User: My target is a protein from Rhodococcus containing an RNA polymerase sigma factor 70 region 4 type 2 domain. Where does my antibody Fv sit on it?

Target sequence: MVNESVQRESAIERLPDAYAVALRMRDAGLSDDAIAERVGVEPEAVGPMLRVARAKLASTGYDDTSEG

Starting heavy and light chains: VH: EVQLQQSGPELVKPGASVKMSCKASGYTFTNYVMHWVKQKPGQGLEWIGFILLYNGYVKYNEKFKGKATLTSDKSSSTAYMELSSLTSKDSAVYYCARTGGSYTYIEYWGQGTTLTVSS VL: DVLMTQTPLSLPVSLGDQASISCRSSQSLLDYSGNIYLEWYLQKPGQSPKLLIYKASNRLSGVPDRFSGSGSGTDFTLKISRVEAEDLGVYYCFQLSRSLFTFGGGTKLEIK

Computed backbone of the complex, before any changes:
Amino acid sequence: MVNESVQRESAIERLPDAYAVALRMRDAGLSDDAIAERVGVEPEAVGPMLRVARAKLASTGYDDTSEG
Amino acid sequence: EVQLQQSGPELVKPGASVKMSCKASGYTFTNYVMHWVKQKPGQGLEWIGFILLYNGYVKYNEKFKGKATLTSDKSSSTAYMELSSLTSKDSAVYYCARTGGSYTYIEYWGQGTTLTVSS
Amino acid sequence: DVLMTQTPLSLPVSLGDQASISCRSSQSLLDYSGNIYLEWYLQKPGQSPKLLIYKASNRLSGVPDRFSGSGSGTDFTLKISRVEAEDLGVYYCFQLSRSLFTFGGGTKLEIK
């Protein structure tokens, strides 16, 4: 069976850069503050940004269970 | 089994630099932060910074900017820390620690690298 | 920068006692996504720190259920319901909610 984290990594690579970076930083356990600083948004925008990123993953057929 | 193996102890003179390593083995996940932590003898823990292994992005504690330089080699899963312009205040044990994971939370610490700076 | 204040500095116990360790932050650790990135570590003499609790209240896999973390905002507590010899050492809280991560000063759990 293909490793789930490898499949998810491949799907993330196809996202626009800011979304990919935000997801990878959250996957690494980083907070809104740390992500916001790296991607150049306000901390309160990180949650909505990640929600959009996860919706984009779902449209490729990948189910992101890390949010649940 | 995931392990973080740090390079051996260092005895150096003031003014020198040292580069220590932290090699991960047995891990299967790619989205991790590698933290570096300082502990002076008999004292508490102090966060130095992290490096995001997938792209090399580094965040430093302001106290360590100019003192510490964090780098990584993604292909060998090895992180490095270089400490420059060493003084006796740099004598400490230095730890690397890896955290993260989308499916299961993972946390591992290296065994520590002891740095002694003396004349 | 977030100051993390731990109390007490030293906590003498008898084996089998309940222990409670407090960690207070100078700023709220709650982020806009509703997460609290507060961790508890145990460091035994001569060893590396080991993670016990992440996100304030989640036990890491393999950590005994006699350990529990609680708290919100600025006040956090680690409780040990029945102290065993292997629990002795120094406990640290660590916050990763604010951009510059900081440790508390430590609490030494030791035998009376």

Reply: It covers the target's Gly29, Leu30 and Ser31 loop and the flanking helices, which present charged residues including Arg24, Arg26, Asp27, Asp32, Asp33, Glu37 and Arg38. Numbering runs sequentially along each chain, without an antibody scheme. All structures and binding effects here are predicted, not measured. Each mutant is compared with the reference, the best design so far.

User: If the binder carries lysine in place of heavy Tyr57, does binding get stronger?

Reply: No, it is predicted to weaken sharply. The tyrosine, in CDR-H2, rests against target Arg38. Lysine would put a positive charge beside that arginine, a plausible cause, though the mutant cannot be placed reliably on the target.

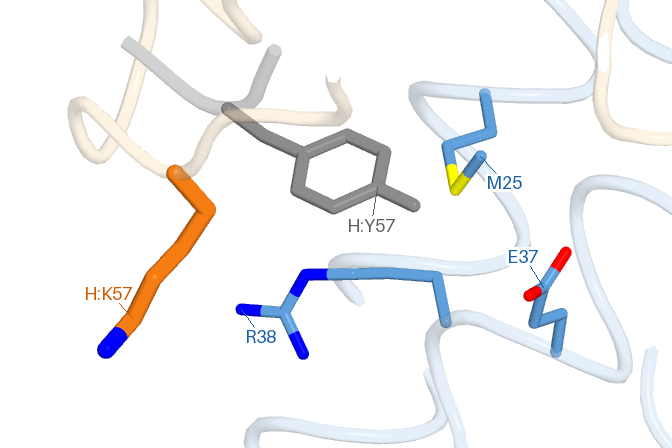
Lysine in place of heavy Tyr57, with the old side chain gray, the new one orange, and target Met25, Glu37 and Arg38 blue. Throughout, dashed lines are the polar contacts of just the one model drawn; the text follows the consensus of the predictions, so the two can differ.

User: Tighter or looser with leucine in place of heavy Asn31 and isoleucine in place of light Leu96?

Reply: Looser, by prediction. In CDR-H1, leucine settles against target Glu9, which asparagine only grazes. In CDR-L3, however, position 96 loses its backbone hydrogen bond to target Ser31, and elsewhere heavy Lys59 stops packing against target Glu37. Neither swap can be blamed alone.

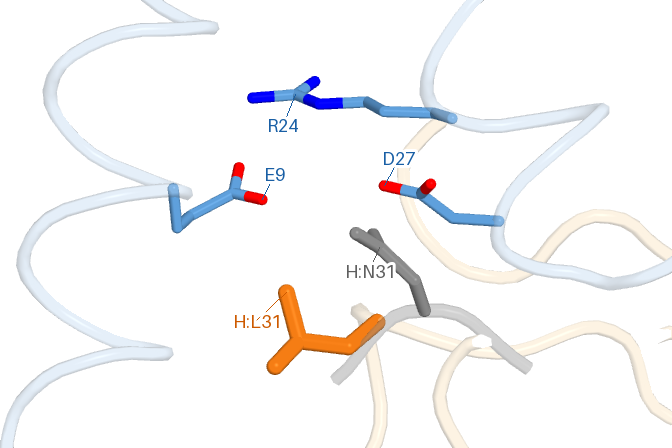
Leucine in place of heavy Asn31, with target Glu9, Arg24 and Asp27.

User: So if I introduce phenylalanine in place of light Ser33, does binding go down?

Reply: Yes, predicted binding drops steeply. This CDR-L1 serine hydrogen-bonds to target Asp32 through both backbone and side chain. No dependable complex emerges for the mutant, but a bulky ring with no hydroxyl probably suits that carboxylate poorly.

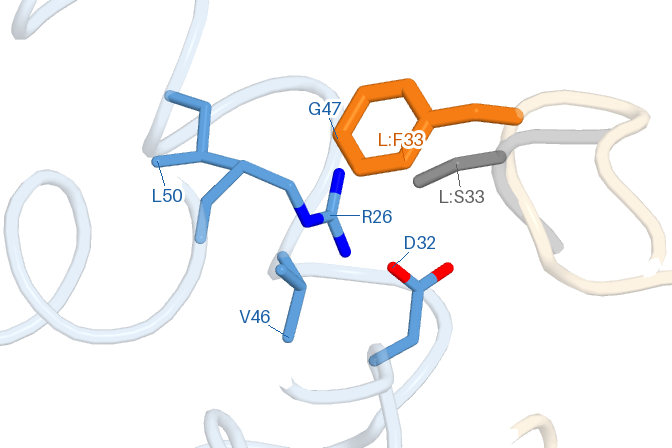
Phenylalanine in place of light Ser33, with target Arg26, Asp32, Val46, Gly47 and Leu50.

User: Is binding preserved, improved or reduced with tyrosine in place of heavy Gly101 and glutamate in place of light Ser99?

Reply: Greatly reduced, the prediction says, and the binding arrangement is uncertain. In the reference, the CDR-H3 glycine shares a backbone-to-backbone hydrogen bond with target Asp27, while the CDR-L3 serine skims target Asp33 and Glu37. Tyrosine might distort its loop, or those two acids might repel glutamate; the pair leaves this unresolved.

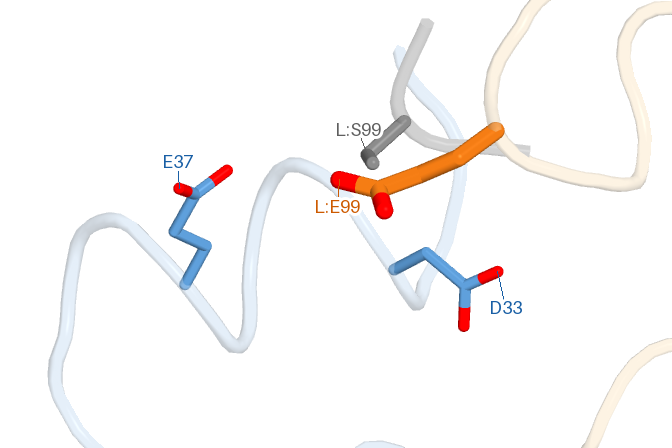
Glutamate in place of light Ser99, with target Asp33 and Glu37.

User: What does proline in place of heavy Ser102 do to binding?

Reply: Nothing notable; computed binding holds steady. This CDR-H3 position gives up its hydrogen bond and packing with target Asp27. Meanwhile heavy Thr104 meets target Gly29, and light Arg98 and Ser99 close against target Asp33, perhaps compensating. The starting design remains the reference.

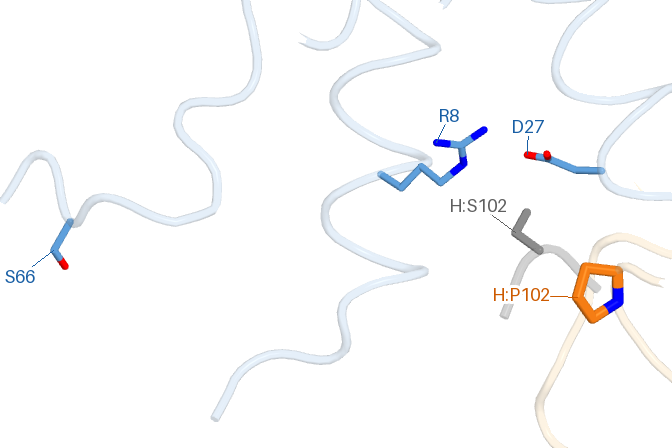
Proline in place of heavy Ser102, with target Arg8, Asp27 and Ser66.

User: Should I expect serine in place of heavy Thr28, plus histidine in place of light Ser33, to leave binding intact or change it?

Reply: Expect a change for the worse. Heavy position 28, in CDR-H1, makes no lasting target contact either way. Histidine keeps a side-chain hydrogen bond to target Asp32 but loses the backbone one. That makes the light swap the likelier cause, although it is not isolated.

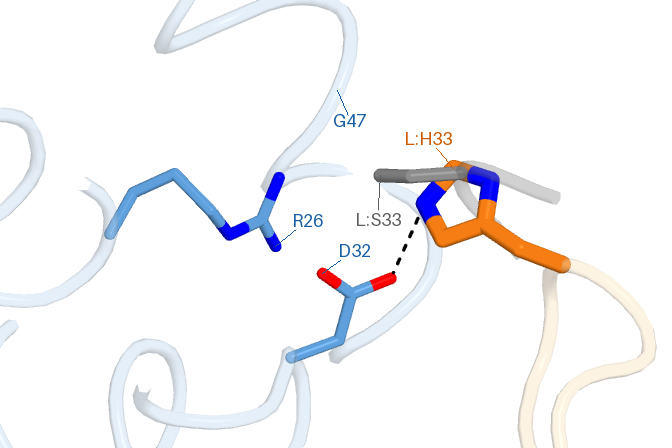
Histidine in place of light Ser33, with target Arg26, Asp32 and Gly47.

User: With tyrosine in place of light Phe101, would binding get stronger?

Reply: No, it is predicted to weaken instead. The CDR-L3 phenylalanine lies against target Leu30, whereas tyrosine only brushes target Leu30, Ser31 and Ala34. The added hydroxyl may be hard to accommodate beside this nonpolar patch.

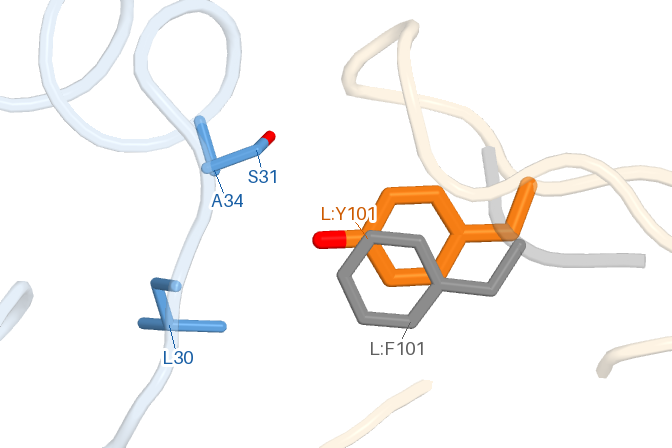
Tyrosine in place of light Phe101, with target Leu30, Ser31 and Ala34.

User: Tighter or looser with valine in place of light Leu96?

Reply: Looser, as modelled. The backbone hydrogen bond to target Ser31 disappears, as it does in the isoleucine-containing mutant. Both replacements branch right next to the backbone, which could shift the loop enough to break that bond.

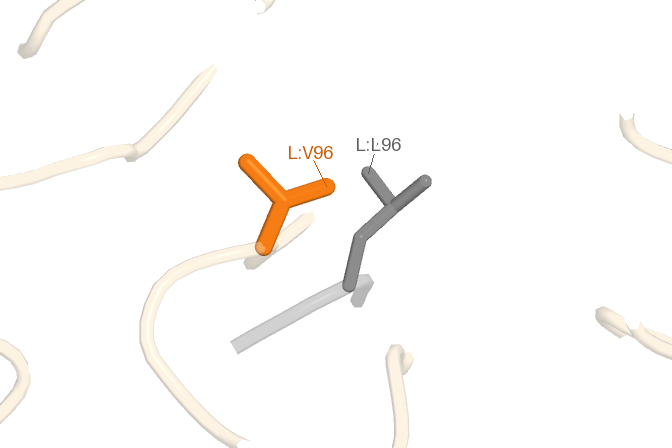
Valine in place of light Leu96, with no target residue near enough to draw.

User: If I put isoleucine in place of heavy Tyr57, does binding go down?

Reply: Yes, it drops in the prediction. Isoleucine still touches target Arg38 and also reaches target Val21, but nearby heavy Lys59 loses its packing against target Glu37. Since lysine also fares badly here, a flat aromatic ring may be the better partner for the arginine.

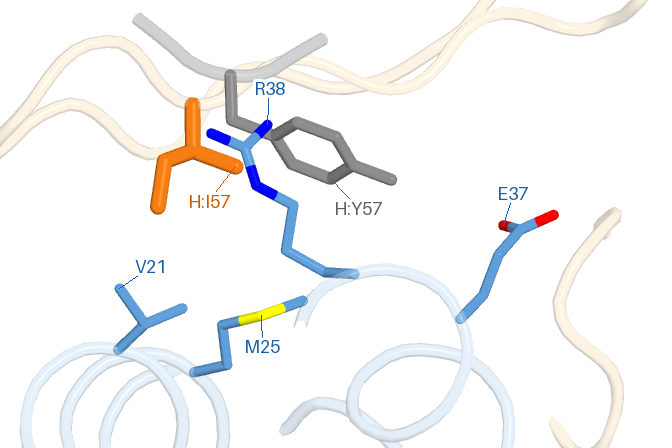
Isoleucine in place of heavy Tyr57, with target Val21, Met25, Glu37 and Arg38.

User: Is binding preserved, improved or reduced with tryptophan in place of light Tyr32 and valine in place of light Arg98?

Reply: Predicted binding is much reduced. The CDR-L1 tyrosine leans on target Pro43 and Glu44 while its backbone bonds to target Asp32, and the CDR-L3 arginine forms a salt bridge with target Asp33. Valine cannot make that bridge and tryptophan may crowd its neighbours, but without a trustworthy mutant structure or separate swaps, both explanations are guesses.

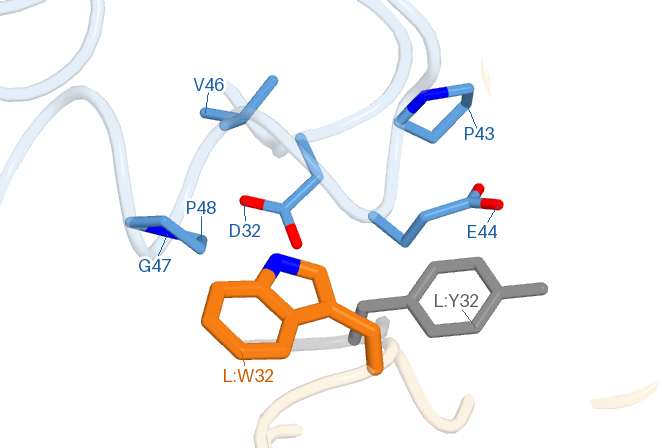
Tryptophan in place of light Tyr32, overlaid on the reference pose, with target Asp32, Pro43 and Glu44.

User: What does glutamine in place of light Asp31 do?

Reply: It weakens computed binding. The CDR-L1 aspartate sits close to the like charge of target Asp32. Glutamine removes that apparent clash while keeping the packing and the hydrogen bond to that residue's backbone, so local contacts do not explain the result. Elsewhere, heavy Lys59 and Tyr103 lose packing against target Glu37 and Arg8, respectively.

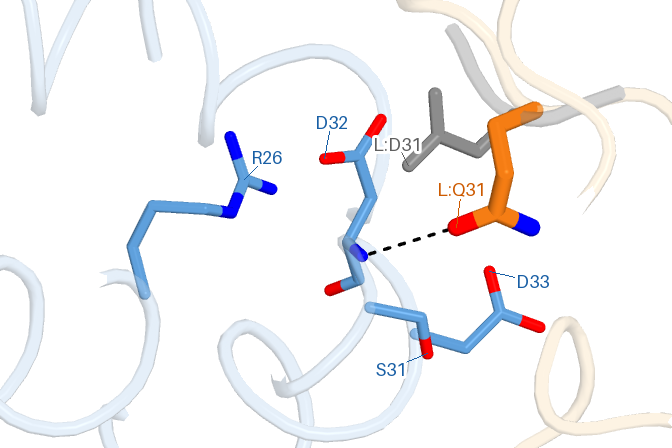
Glutamine in place of light Asp31, with target Arg26, Ser31, Asp32 and Asp33.

User: Should leucine in place of light Phe101 leave binding intact, or change it?

Reply: It is expected to leave it intact. Leucine has no steady hold on the target, so the ring's contact with target Leu30 seems dispensable. Tyrosine's trouble here may therefore come from added bulk or polarity. The swap is not carried forward.

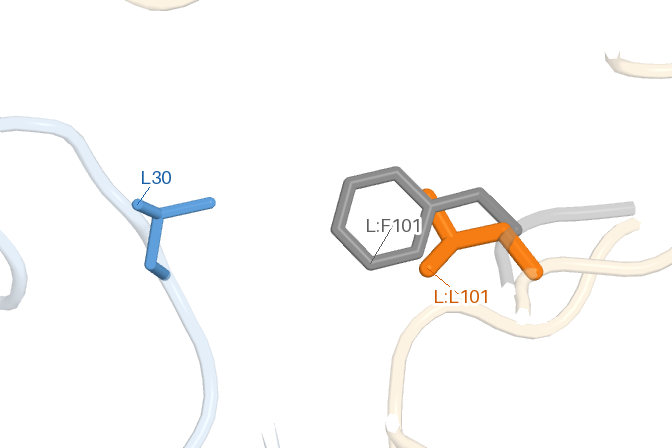
Leucine in place of light Phe101, with target Leu30.

User: If the binder carries both isoleucine in place of light Leu96 and leucine in place of light Phe101, does binding get stronger?

Reply: No, predicted binding is far weaker, with no convincing placement on the target. In the reference these positions engage target Ser31 and Leu30, respectively. Leucine at 101 is tolerated alone, which suggests that isoleucine, or the combination, unsettles CDR-L3.

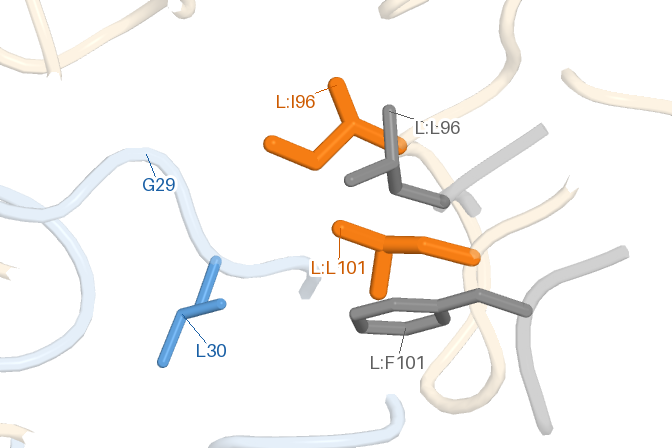
Isoleucine in place of light Leu96 and leucine in place of light Phe101, with target Gly29 and Leu30.

User: Tighter or looser with tryptophan in place of light Tyr37?

Reply: Tighter, by prediction. The CDR-L1 tyrosine hydrogen-bonds to target Arg26 and touches target Ser31. Tryptophan gives up the bond but spreads across target Arg26, Gly29, Leu30 and Ser31, and this broader cover of the loop probably outweighs the loss. Light Arg98 also gains packing against target Asp33. This mutant becomes the reference.

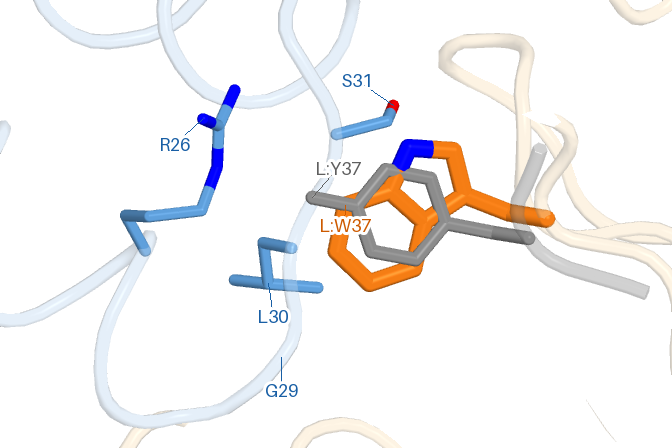
Tryptophan in place of light Tyr37, with target Arg26, Gly29, Leu30 and Ser31.

User: So if I add aspartate in place of heavy Asn55 and glutamine in place of heavy Thr99, does binding go down?

Reply: No, modelled binding goes up. In CDR-H2, aspartate turns a glancing contact with target Arg38 into a salt bridge. In CDR-H3, threonine scarcely reaches target Ala28, while the longer glutamine lies against target Gly29 and hydrogen-bonds to its backbone. Heavy Tyr54 also gains a hydrogen bond to target Arg24. Either swap or both may be responsible, and both are kept.

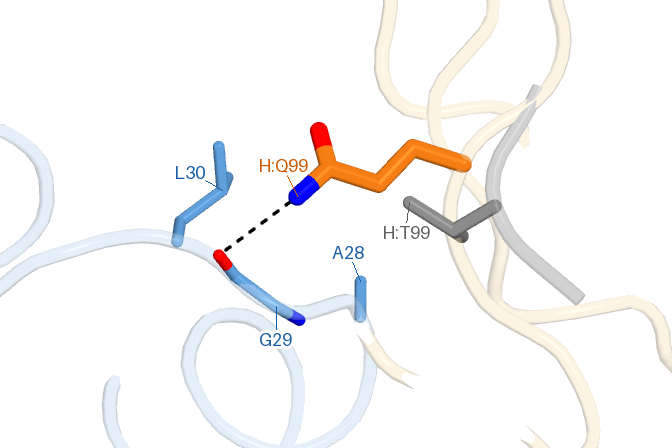
Glutamine in place of heavy Thr99, with target Ala28, Gly29 and Leu30.

User: Which design comes out best overall?

Reply: The one combining light Trp37, heavy Asp55 and heavy Gln99. It is predicted to bind far better than the start, with a confidently modelled interface.

Its sequence: VH: EVQLQQSGPELVKPGASVKMSCKASGYTFTNYVMHWVKQKPGQGLEWIGFILLYDGYVKYNEKFKGKATLTSDKSSSTAYMELSSLTSKDSAVYYCARQGGSYTYIEYWGQGTTLTVSS VL: DVLMTQTPLSLPVSLGDQASISCRSSQSLLDYSGNIWLEWYLQKPGQSPKLLIYKASNRLSGVPDRFSGSGSGTDFTLKISRVEAEDLGVYYCFQLSRSLFTFGGGTKLEIK

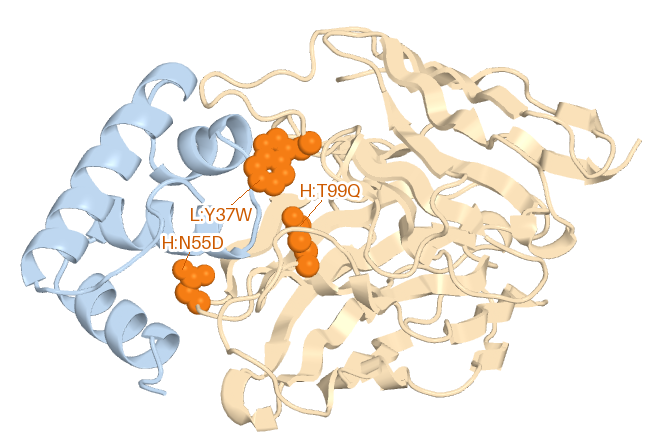
The whole final complex, with the target pale blue, the binder pale orange and the changed side chains as orange spheres.

User: What does this target want from a binder?

Reply: The predictions favor close cover of its central loop: a broad aromatic at light 37, nonpolar heavy Val33 and Phe50 against target Leu30, and backbone hydrogen bonds from light Leu96 and Ser97 to target Ser31. As a pair, they also favor a long polar side chain at heavy 99 reaching target Gly29 and an acid at heavy 55 facing target Arg38.

Around the loop, they favor an aromatic at heavy 57, a small hydrogen-bonding serine at light 33, and positive heavy Lys59 and light Arg98 opposite target Glu37 and Asp33. Heavy 102 tolerates proline, and light 101 tolerates leucine on its own.

They argue against lysine or isoleucine at heavy 57, bulk at light 33, branching next to the backbone at light 96, tyrosine at light 101, and glutamine at light 31, even though that swap removes an apparent charge clash.